The most distinctive residue at this site on the target, a glyoxalase from Pseudomonadota, is a proline in a loop, ringed by side chains from both halves of the starting antibody Fv. The structures here are computed models, so read every binding effect as a prediction and not a measurement.

Target sequence: MIGYITLGSDDPHGAAPFYDAVFGALGGTRSHTTETLAAWDFGPLRPQVMLTVPFEGAAASGNGSMVALMAPDPETVDRVHALALNQGAADEGAPGPRGPDFYAGYFRTPDGHKMNLFAVG

Starting Fv: VH: QVQLQQSGSEMARPGASVKLPCKASGDSNNFFSIHWVKQRHGHGPEWIGNIFFLFEYTNYAEKFKNKVTLTVDRSSRTVYMHLSRLTSEDSAVYYCTRYIGGELYFYWGQGTSLTVSS VL: DILMTQTPLSLPVSLGDQASISCRSSQNLLDADGNNLLEWYLQRPGQSPKLLIYKASDRASGVPDRFSGSGSGTDFTLKISRVEAEDLGIYYCFQVLRLPLTFGGGTKLEIK

Computed backbone of the complex, before any changes:
Amino acid sequence: MIGYITLGSDDPHGAAPFYDAVFGALGGTRSHTTETLAAWDFGPLRPQVMLTVPFEGAAASGNGSMVALMAPDPETVDRVHALALNQGAADEGAPGPRGPDFYAGYFRTPDGHKMNLFAVG
Amino acid sequence: QVQLQQSGSEMARPGASVKLPCKASGDSNNFFSIHWVKQRHGHGPEWIGNIFFLFEYTNYAEKFKNKVTLTVDRSSRTVYMHLSRLTSEDSAVYYCTRYIGGELYFYWGQGTSLTVSS
Amino acid sequence: DILMTQTPLSLPVSLGDQASISCRSSQNLLDADGNNLLEWYLQRPGQSPKLLIYKASDRASGVPDRFSGSGSGTDFTLKISRVEAEDLGIYYCFQVLRLPLTFGGGTKLEIK
Repeated sequence: MIGYITLGSDDPHGAAPFYDAVFGALGGTRSHTTETLAAWDFGPLRPQVMLTVPFEGAAASGNGSMVALMAPDPETVDRVHALALNQGAADEGAPGPRGPDFYAGYFRTPDGHKMNLFAVG
Repeated sequence: QVQLQQSGSEMARPGASVKLPCKASGDSNNFFSIHWVKQRHGHGPEWIGNIFFLFEYTNYAEKFKNKVTLTVDRSSRTVYMHLSRLTSEDSAVYYCTRYIGGELYFYWGQGTSLTVSS
Repeated sequence: DILMTQTPLSLPVSLGDQASISCRSSQNLLDADGNNLLEWYLQRPGQSPKLLIYKASDRASGVPDRFSGSGSGTDFTLKISRVEAEDLGIYYCFQVLRLPLTFGGGTKLEIK
């Protein structure tokens, strides 16, 4: 079971408002914040997501890495994808069907992390 | 290579229930859905519903939502279609299918022939 | 729901003829990446449906090149350049874009 995921950020405190908006729309709450770390909690037995300053070097996302954020329905995918773009994310693929029972939109966070929002139905 | 294994034939009486298996094998990917299709003799195919293996989320065609229940047994990698309150109109071939998302096509099981008679 | 309309319902042919089957959807079948999520199947008597074409125009493995699919959006065509005896049966189009998934009504390819 995945306990948590870390994403690199050069300024987790300054980046946190973006993730507050996006994760908040999906039921996440910010559980911890320091100068070097911000963390969001999604309820019991669900993985936490953390922004952290890297031990060495500048923050970077790994090529081919993506966090997939599950939404309850396509309407929420559309709404939260638009919210992410409004909050400074880059569009990486507009929301829409991508198979018979997979609906997804893709974005890149201001920190450079690729994510999607998806619904199964 | 992906495979879907179904039983060949099933028989049942009117009013009974039956549980049709669809075993997914040939890969270790758990992020997929199984779709079920009914085809009565002399009729075109019709979509029944789907279930996601990992999340156990289901969708049902309106016609089947009070007839069919889909479930997952993760330990055996088997999806089950439960049919209840059987009538002769439930006599059909039932296919399970799996959408291969990277390839964008459906892979089909061989079908289970269900006969409902007294 | 996306309605799928096939024409003709029956297509009598002689062996060696060219055959053409039409499928029209009530909604655009393009996914978010620009793929046409339409499949063509042949069902021979007493057999399971066999995939011929996916993504509107891509031949499935082992399908002869006399089968070709074309079209985009809402209008799709399956062509058989020279009909052989093994091609006889019922052809279905199948939209795989949106639940509930829906089939066309079928086209029976049969000898005159």

Antibody residues carry HC (heavy chain) or LC (light chain) and are numbered sequentially along each chain; residues without a prefix are the target's. That proline is P100. Beside it, D101 hydrogen bonds with HC S33, H35 and N50, while R98 forms a salt bridge with LC D33. Heavy-chain aromatics cover a hydrophobic patch of M70, F102, F118 and V120. The starting Fv is our first lead.

With HC Y99K, predicted binding is about equal to that of the current lead. The CDR-H3 tyrosine lies against G99 and P100, and lysine keeps only the P100 contact. LC L37 also leaves G99, while LC D33 settles against R98. Lysine's long hydrocarbon stem probably stands in for the ring, so the tyrosine stays.

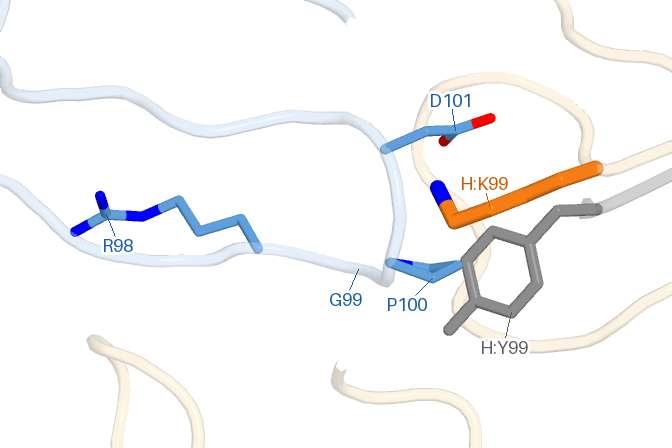
HC Y99K near R98, G99, P100 and D101, with the old side chain gray, the new one orange and the target blue. Throughout, dashed lines are the polar contacts of just the one model drawn; the description keeps to bonds found in a majority of the models.

The HC F52L variant is thought to be less able to bind. This CDR-H2 phenylalanine rests on D101 and V120, and with leucine the complex cannot be modeled reliably. Leucine is hydrophobic too, so the missing ingredient may be a flat ring.

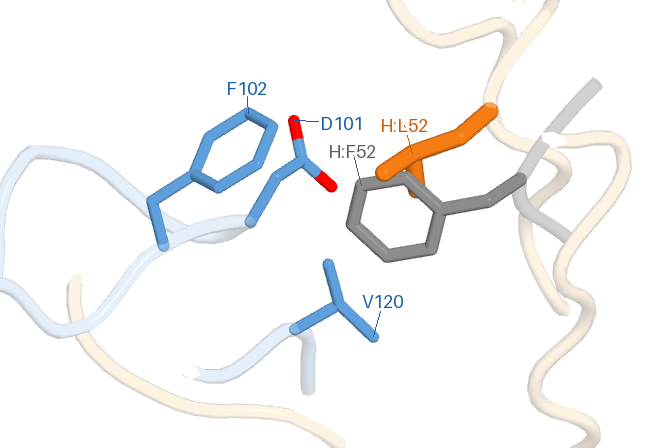
HC F52L beside D101, F102 and V120.

Versus the current lead, the variant combining HC S33D, F55Y and N59L is probably a far weaker binder. Originally, HC S33 hydrogen bonds to D101, HC F55 covers M70, F118 and V120, and HC N59 grazes V120 and G121. No dependable arrangement emerges afterward. Putting an aspartate beside D101 invites repulsion, though the three effects cannot be separated.

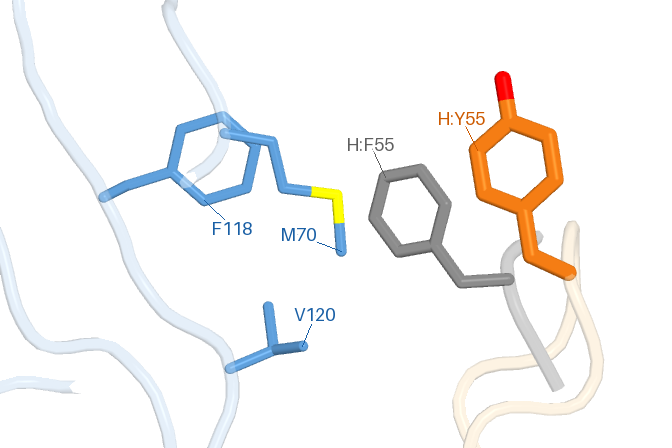
HC F55Y near M70, F118 and V120, overlaid on the earlier design's pose.

Next is HC G101Q, and the predicted call is enhanced binding. The CDR-H3 glycine makes no consistent contact, whereas glutamine hydrogen bonds to the R98 backbone and leans on F102. A flexible, neutral amide seems well suited to reaching that backbone. This variant becomes the current lead.

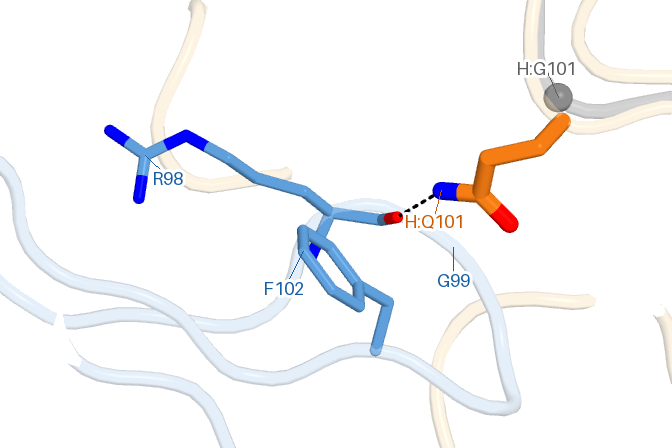
HC G101Q with R98, G99 and F102.

For LC R98Y, modeled binding is level with the current lead's. The CDR-L3 arginine only brushes P97, while tyrosine packs against it. Aromatic rings often pair well with proline, but this contact brings no clear gain, and the arginine stays.

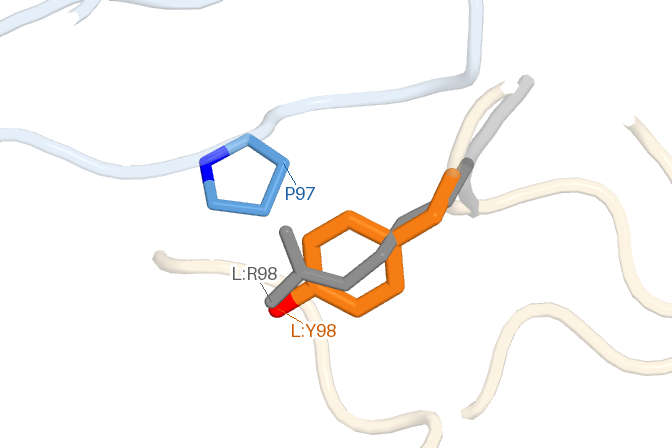
LC R98Y next to P97.

Combining HC H35N with LC A32M and D33Y is expected to leave the antibody much less able to bind. In the lead, HC H35 touches P100 and hydrogen bonds to D101. LC A32 nestles against G96 and R98, with a backbone hydrogen bond to P97, and LC D33 pairs with R98. The variant has no trustworthy model. Crowding in CDR-L1, the lost charge and the shorter heavy-chain residue could each contribute.

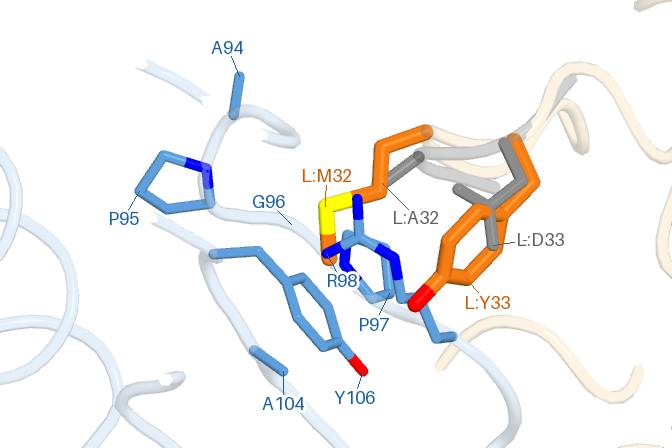
LC A32M and D33Y near G96, P97 and R98, overlaid on the earlier design's pose.

Against the current lead, HC F55V and Q101E with LC L99I probably make the weaker binder. Valine gives up phenylalanine's coverage of the hydrophobic patch and only skims M70. Glutamate, lacking glutamine's side-chain hydrogen bond donor, loses the R98 backbone and hardly reaches F102. The isoleucine gains a backbone hydrogen bond with P100 and a contact with G121, apparently too little to compensate.

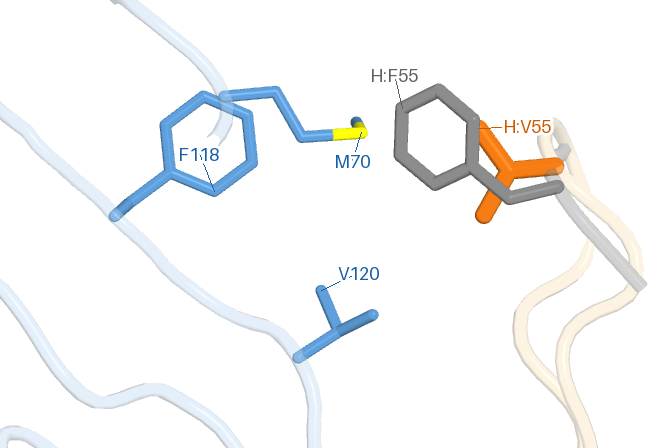
HC F55V facing M70, F118 and V120.

Take HC F52H and F55Y together with LC D31S: the prediction is improved binding. Histidine keeps V120 but releases D101, tyrosine keeps M70 and V120 but releases F118, and the serine, like the aspartate before it, sits at the fringe of P97 and R98. HC N59 gains a hydrogen bond to the G121 backbone, and LC L99 now rests on G121. Meanwhile, HC S33 and N50 lose their hydrogen bonds to D101, and LC L37 leaves G99.

This suggests a shift toward the target's C-terminus, though no single replacement can take the credit. Histidine preserves the ring that leucine lacked at HC 52, and HC F55Y is evidently acceptable in this company. All three carry forward in the new lead.

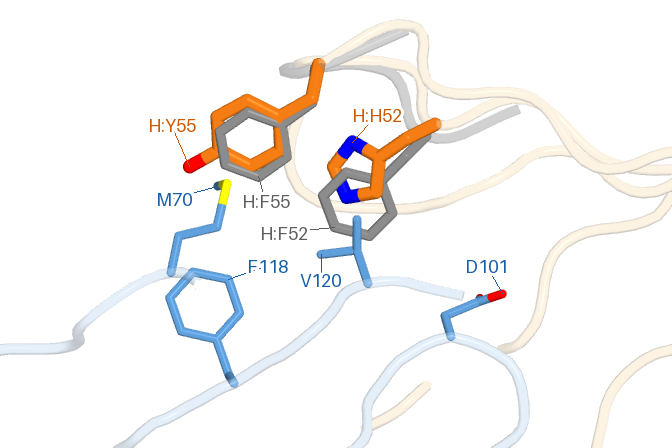
HC F55Y and F52H with M70, D101, F118 and V120.

Binding with HC Y99F is likely on a par with the current lead. Phenylalanine covers G99 and P100 just as tyrosine does, and HC H35 adds packing against D101. The hydroxyl looks dispensable, but removing it earns nothing, so the lead stands.

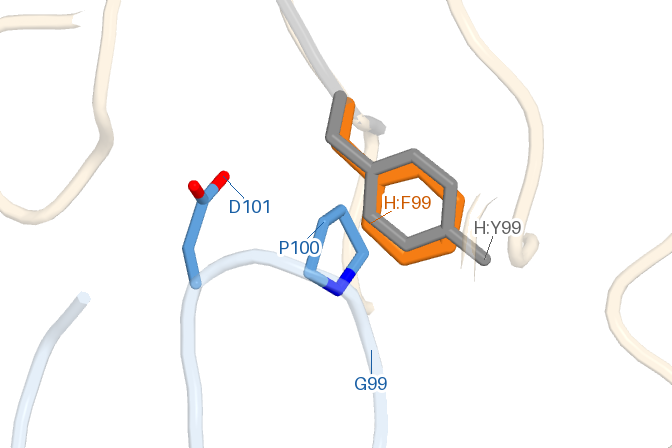
HC Y99F alongside G99, P100 and D101.

The HC Y99N variant is thought to be far less able to bind. Tyrosine's contacts with G99 and P100 give way to a complex that cannot be placed with confidence. Since lysine and phenylalanine are both tolerated, the position seems to need reach and nonpolar surface, which short, polar asparagine lacks.

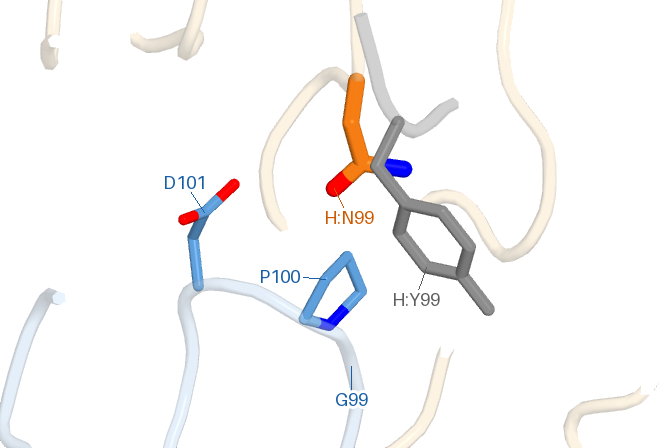
HC Y99N alongside G99, P100 and D101.

Relative to the current lead, LC D33Q is probably the weaker binder. Glutamine still lies against R98 but cannot form aspartate's salt bridge, and extra packing of HC H35 on D101 does not make up for it. This single replacement is good evidence that the negative charge matters.

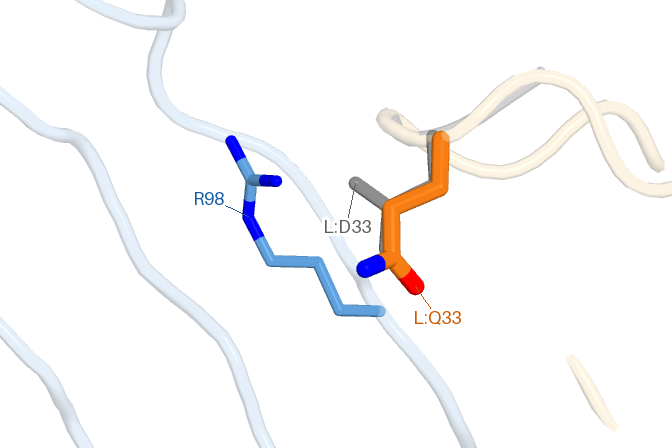
LC D33Q opposite R98.

For LC V96T, the predicted call is no real change in binding. Valine and the similarly shaped threonine both make only glancing contact with G99 and P100, although HC H35 again picks up packing on D101. This CDR-L3 position appears indifferent to a little polarity, and valine stays.

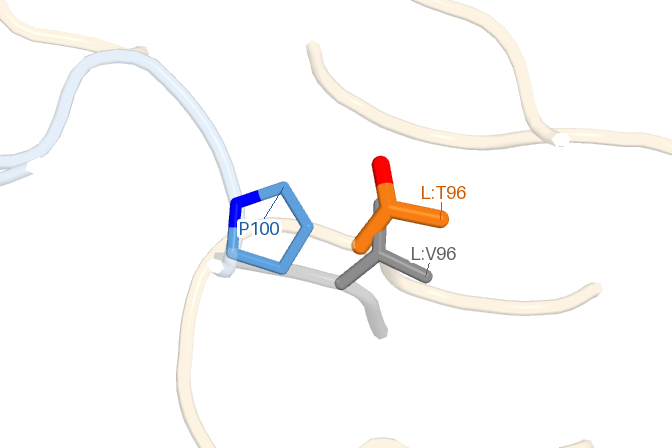
LC V96T near P100.

With HC Q101L plus LC A32L and L97Y, predicted binding falls far below the current lead's. Leucine cannot reproduce glutamine's hydrogen bond to the R98 backbone, and both light-chain replacements add bulk where the lead already meets G96, P97 and R98. No reliable model results. Both variants that enlarge LC A32 fare badly, hinting at limited room, but neither tests it alone.

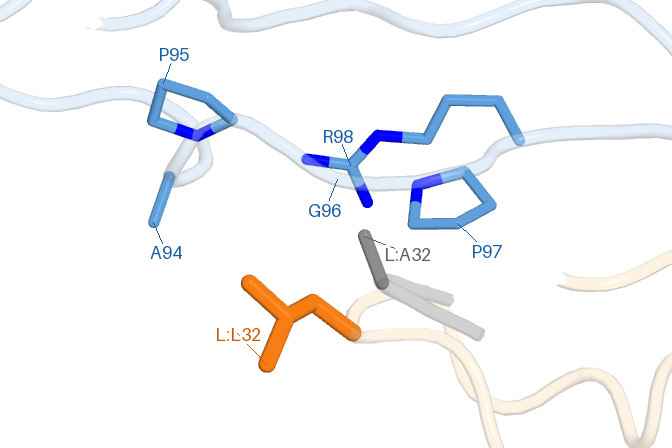
LC A32L by G96, P97 and R98.

The HC L104S variant is expected to bind about as well as the current lead. This CDR-H3 leucine scarcely reaches R98, and serine makes no lasting contact, so there is presumably little to lose. The lead keeps its leucine.

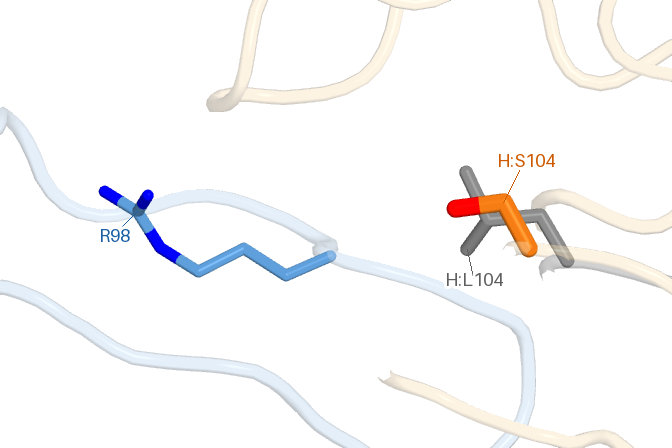
HC L104S near R98.

Compared with the current lead, HC Q101H is probably a much weaker binder. Histidine packs against F102 but loses glutamine's hydrogen bond to the R98 backbone. HC N59 and LC L99 also let go of G121, although HC S33 regains its bond to D101. The stiffer ring may be unable to reach the same backbone site without disturbing the wider fit.

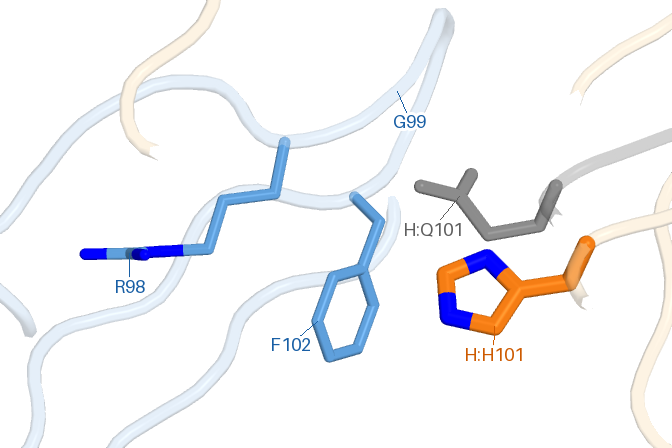
HC Q101H with R98, G99 and F102.

Now HC S33D and F106I with LC D33E, where the prediction is sharply reduced binding. The new aspartate touches D101 as serine did, but brings like charges together. Isoleucine loses phenylalanine's contact with P100, while glutamate preserves the R98 salt bridge. Hydrogen bonds from HC H35 to D101, HC N59 to G121 and HC Q101 to R98 all disappear, despite new packing of HC Q101 on F102 and LC L99 on D101. The heavy-chain replacements are the likelier culprits, though neither is isolated.

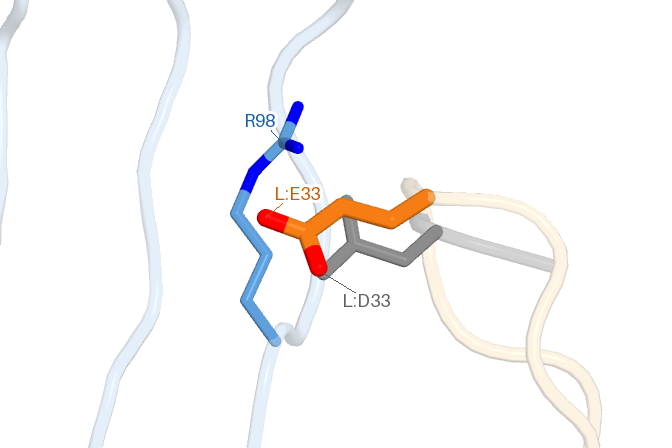
LC D33E opposite R98.

With HC Y57K, modeled binding is better than the current lead's. The CDR-H2 tyrosine simply rests on V120, whereas lysine keeps that packing and adds a hydrogen bond to the V120 backbone. Its stem can presumably cover the valine while its amine reaches the carbonyl. This replacement is kept.

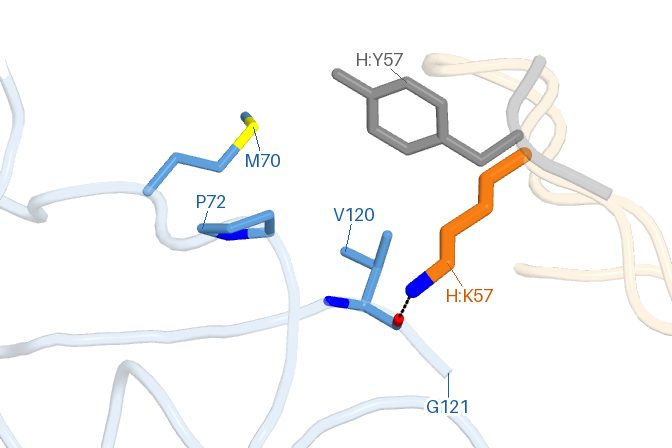
HC Y57K among M70, P72, V120 and G121.

That makes this variant the best overall, carrying HC F52H, F55Y, Y57K and G101Q plus LC D31S. Its interface is modeled with confidence, and it is predicted to bind far better than the starting Fv.

Final Fv: VH: QVQLQQSGSEMARPGASVKLPCKASGDSNNFFSIHWVKQRHGHGPEWIGNIHFLYEKTNYAEKFKNKVTLTVDRSSRTVYMHLSRLTSEDSAVYYCTRYIQGELYFYWGQGTSLTVSS VL: DILMTQTPLSLPVSLGDQASISCRSSQNLLSADGNNLLEWYLQRPGQSPKLLIYKASDRASGVPDRFSGSGSGTDFTLKISRVEAEDLGIYYCFQVLRLPLTFGGGTKLEIK

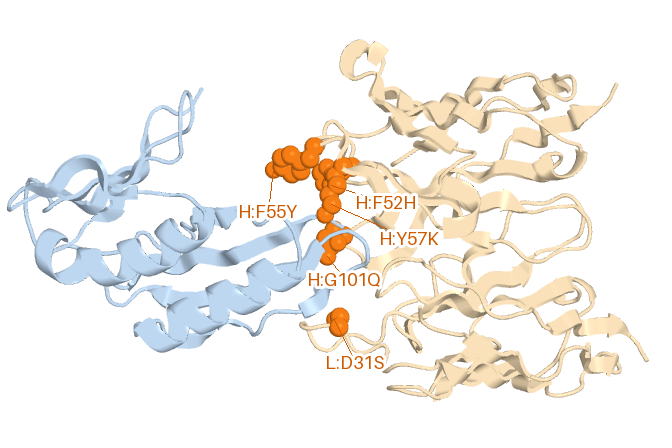
The final complex, with the target pale blue, the antibody pale orange and side chains that differ from the start as orange spheres.

For this target, the predictions favor pairing nonpolar coverage with hydrogen bonds to exposed backbone. R98 is best met by an acidic residue at LC 33 and a glutamine at HC 101 that reaches its backbone. P100 wants a long or aromatic side chain at HC 99, supported by HC F106 and LC L101. Around M70, F102, F118 and V120, the favored design uses rings at HC 31, 52 and 55, with HC K57 and N59 bonding to the V120 and G121 backbone. It also keeps HC H35 bonded to D101 and a small LC A32 against the stretch from G96 to R98.

The predictions argue against asparagine at HC 99, histidine at HC 101, leucine at HC 52 and neutralizing LC D33. On the weaker evidence of combined replacements, also avoid an acid at HC 33 beside D101, extra bulk at LC 32 and losing the rings at HC 55 or 106. The replacements tried at LC 96, LC 98 and HC 104 make little predicted difference.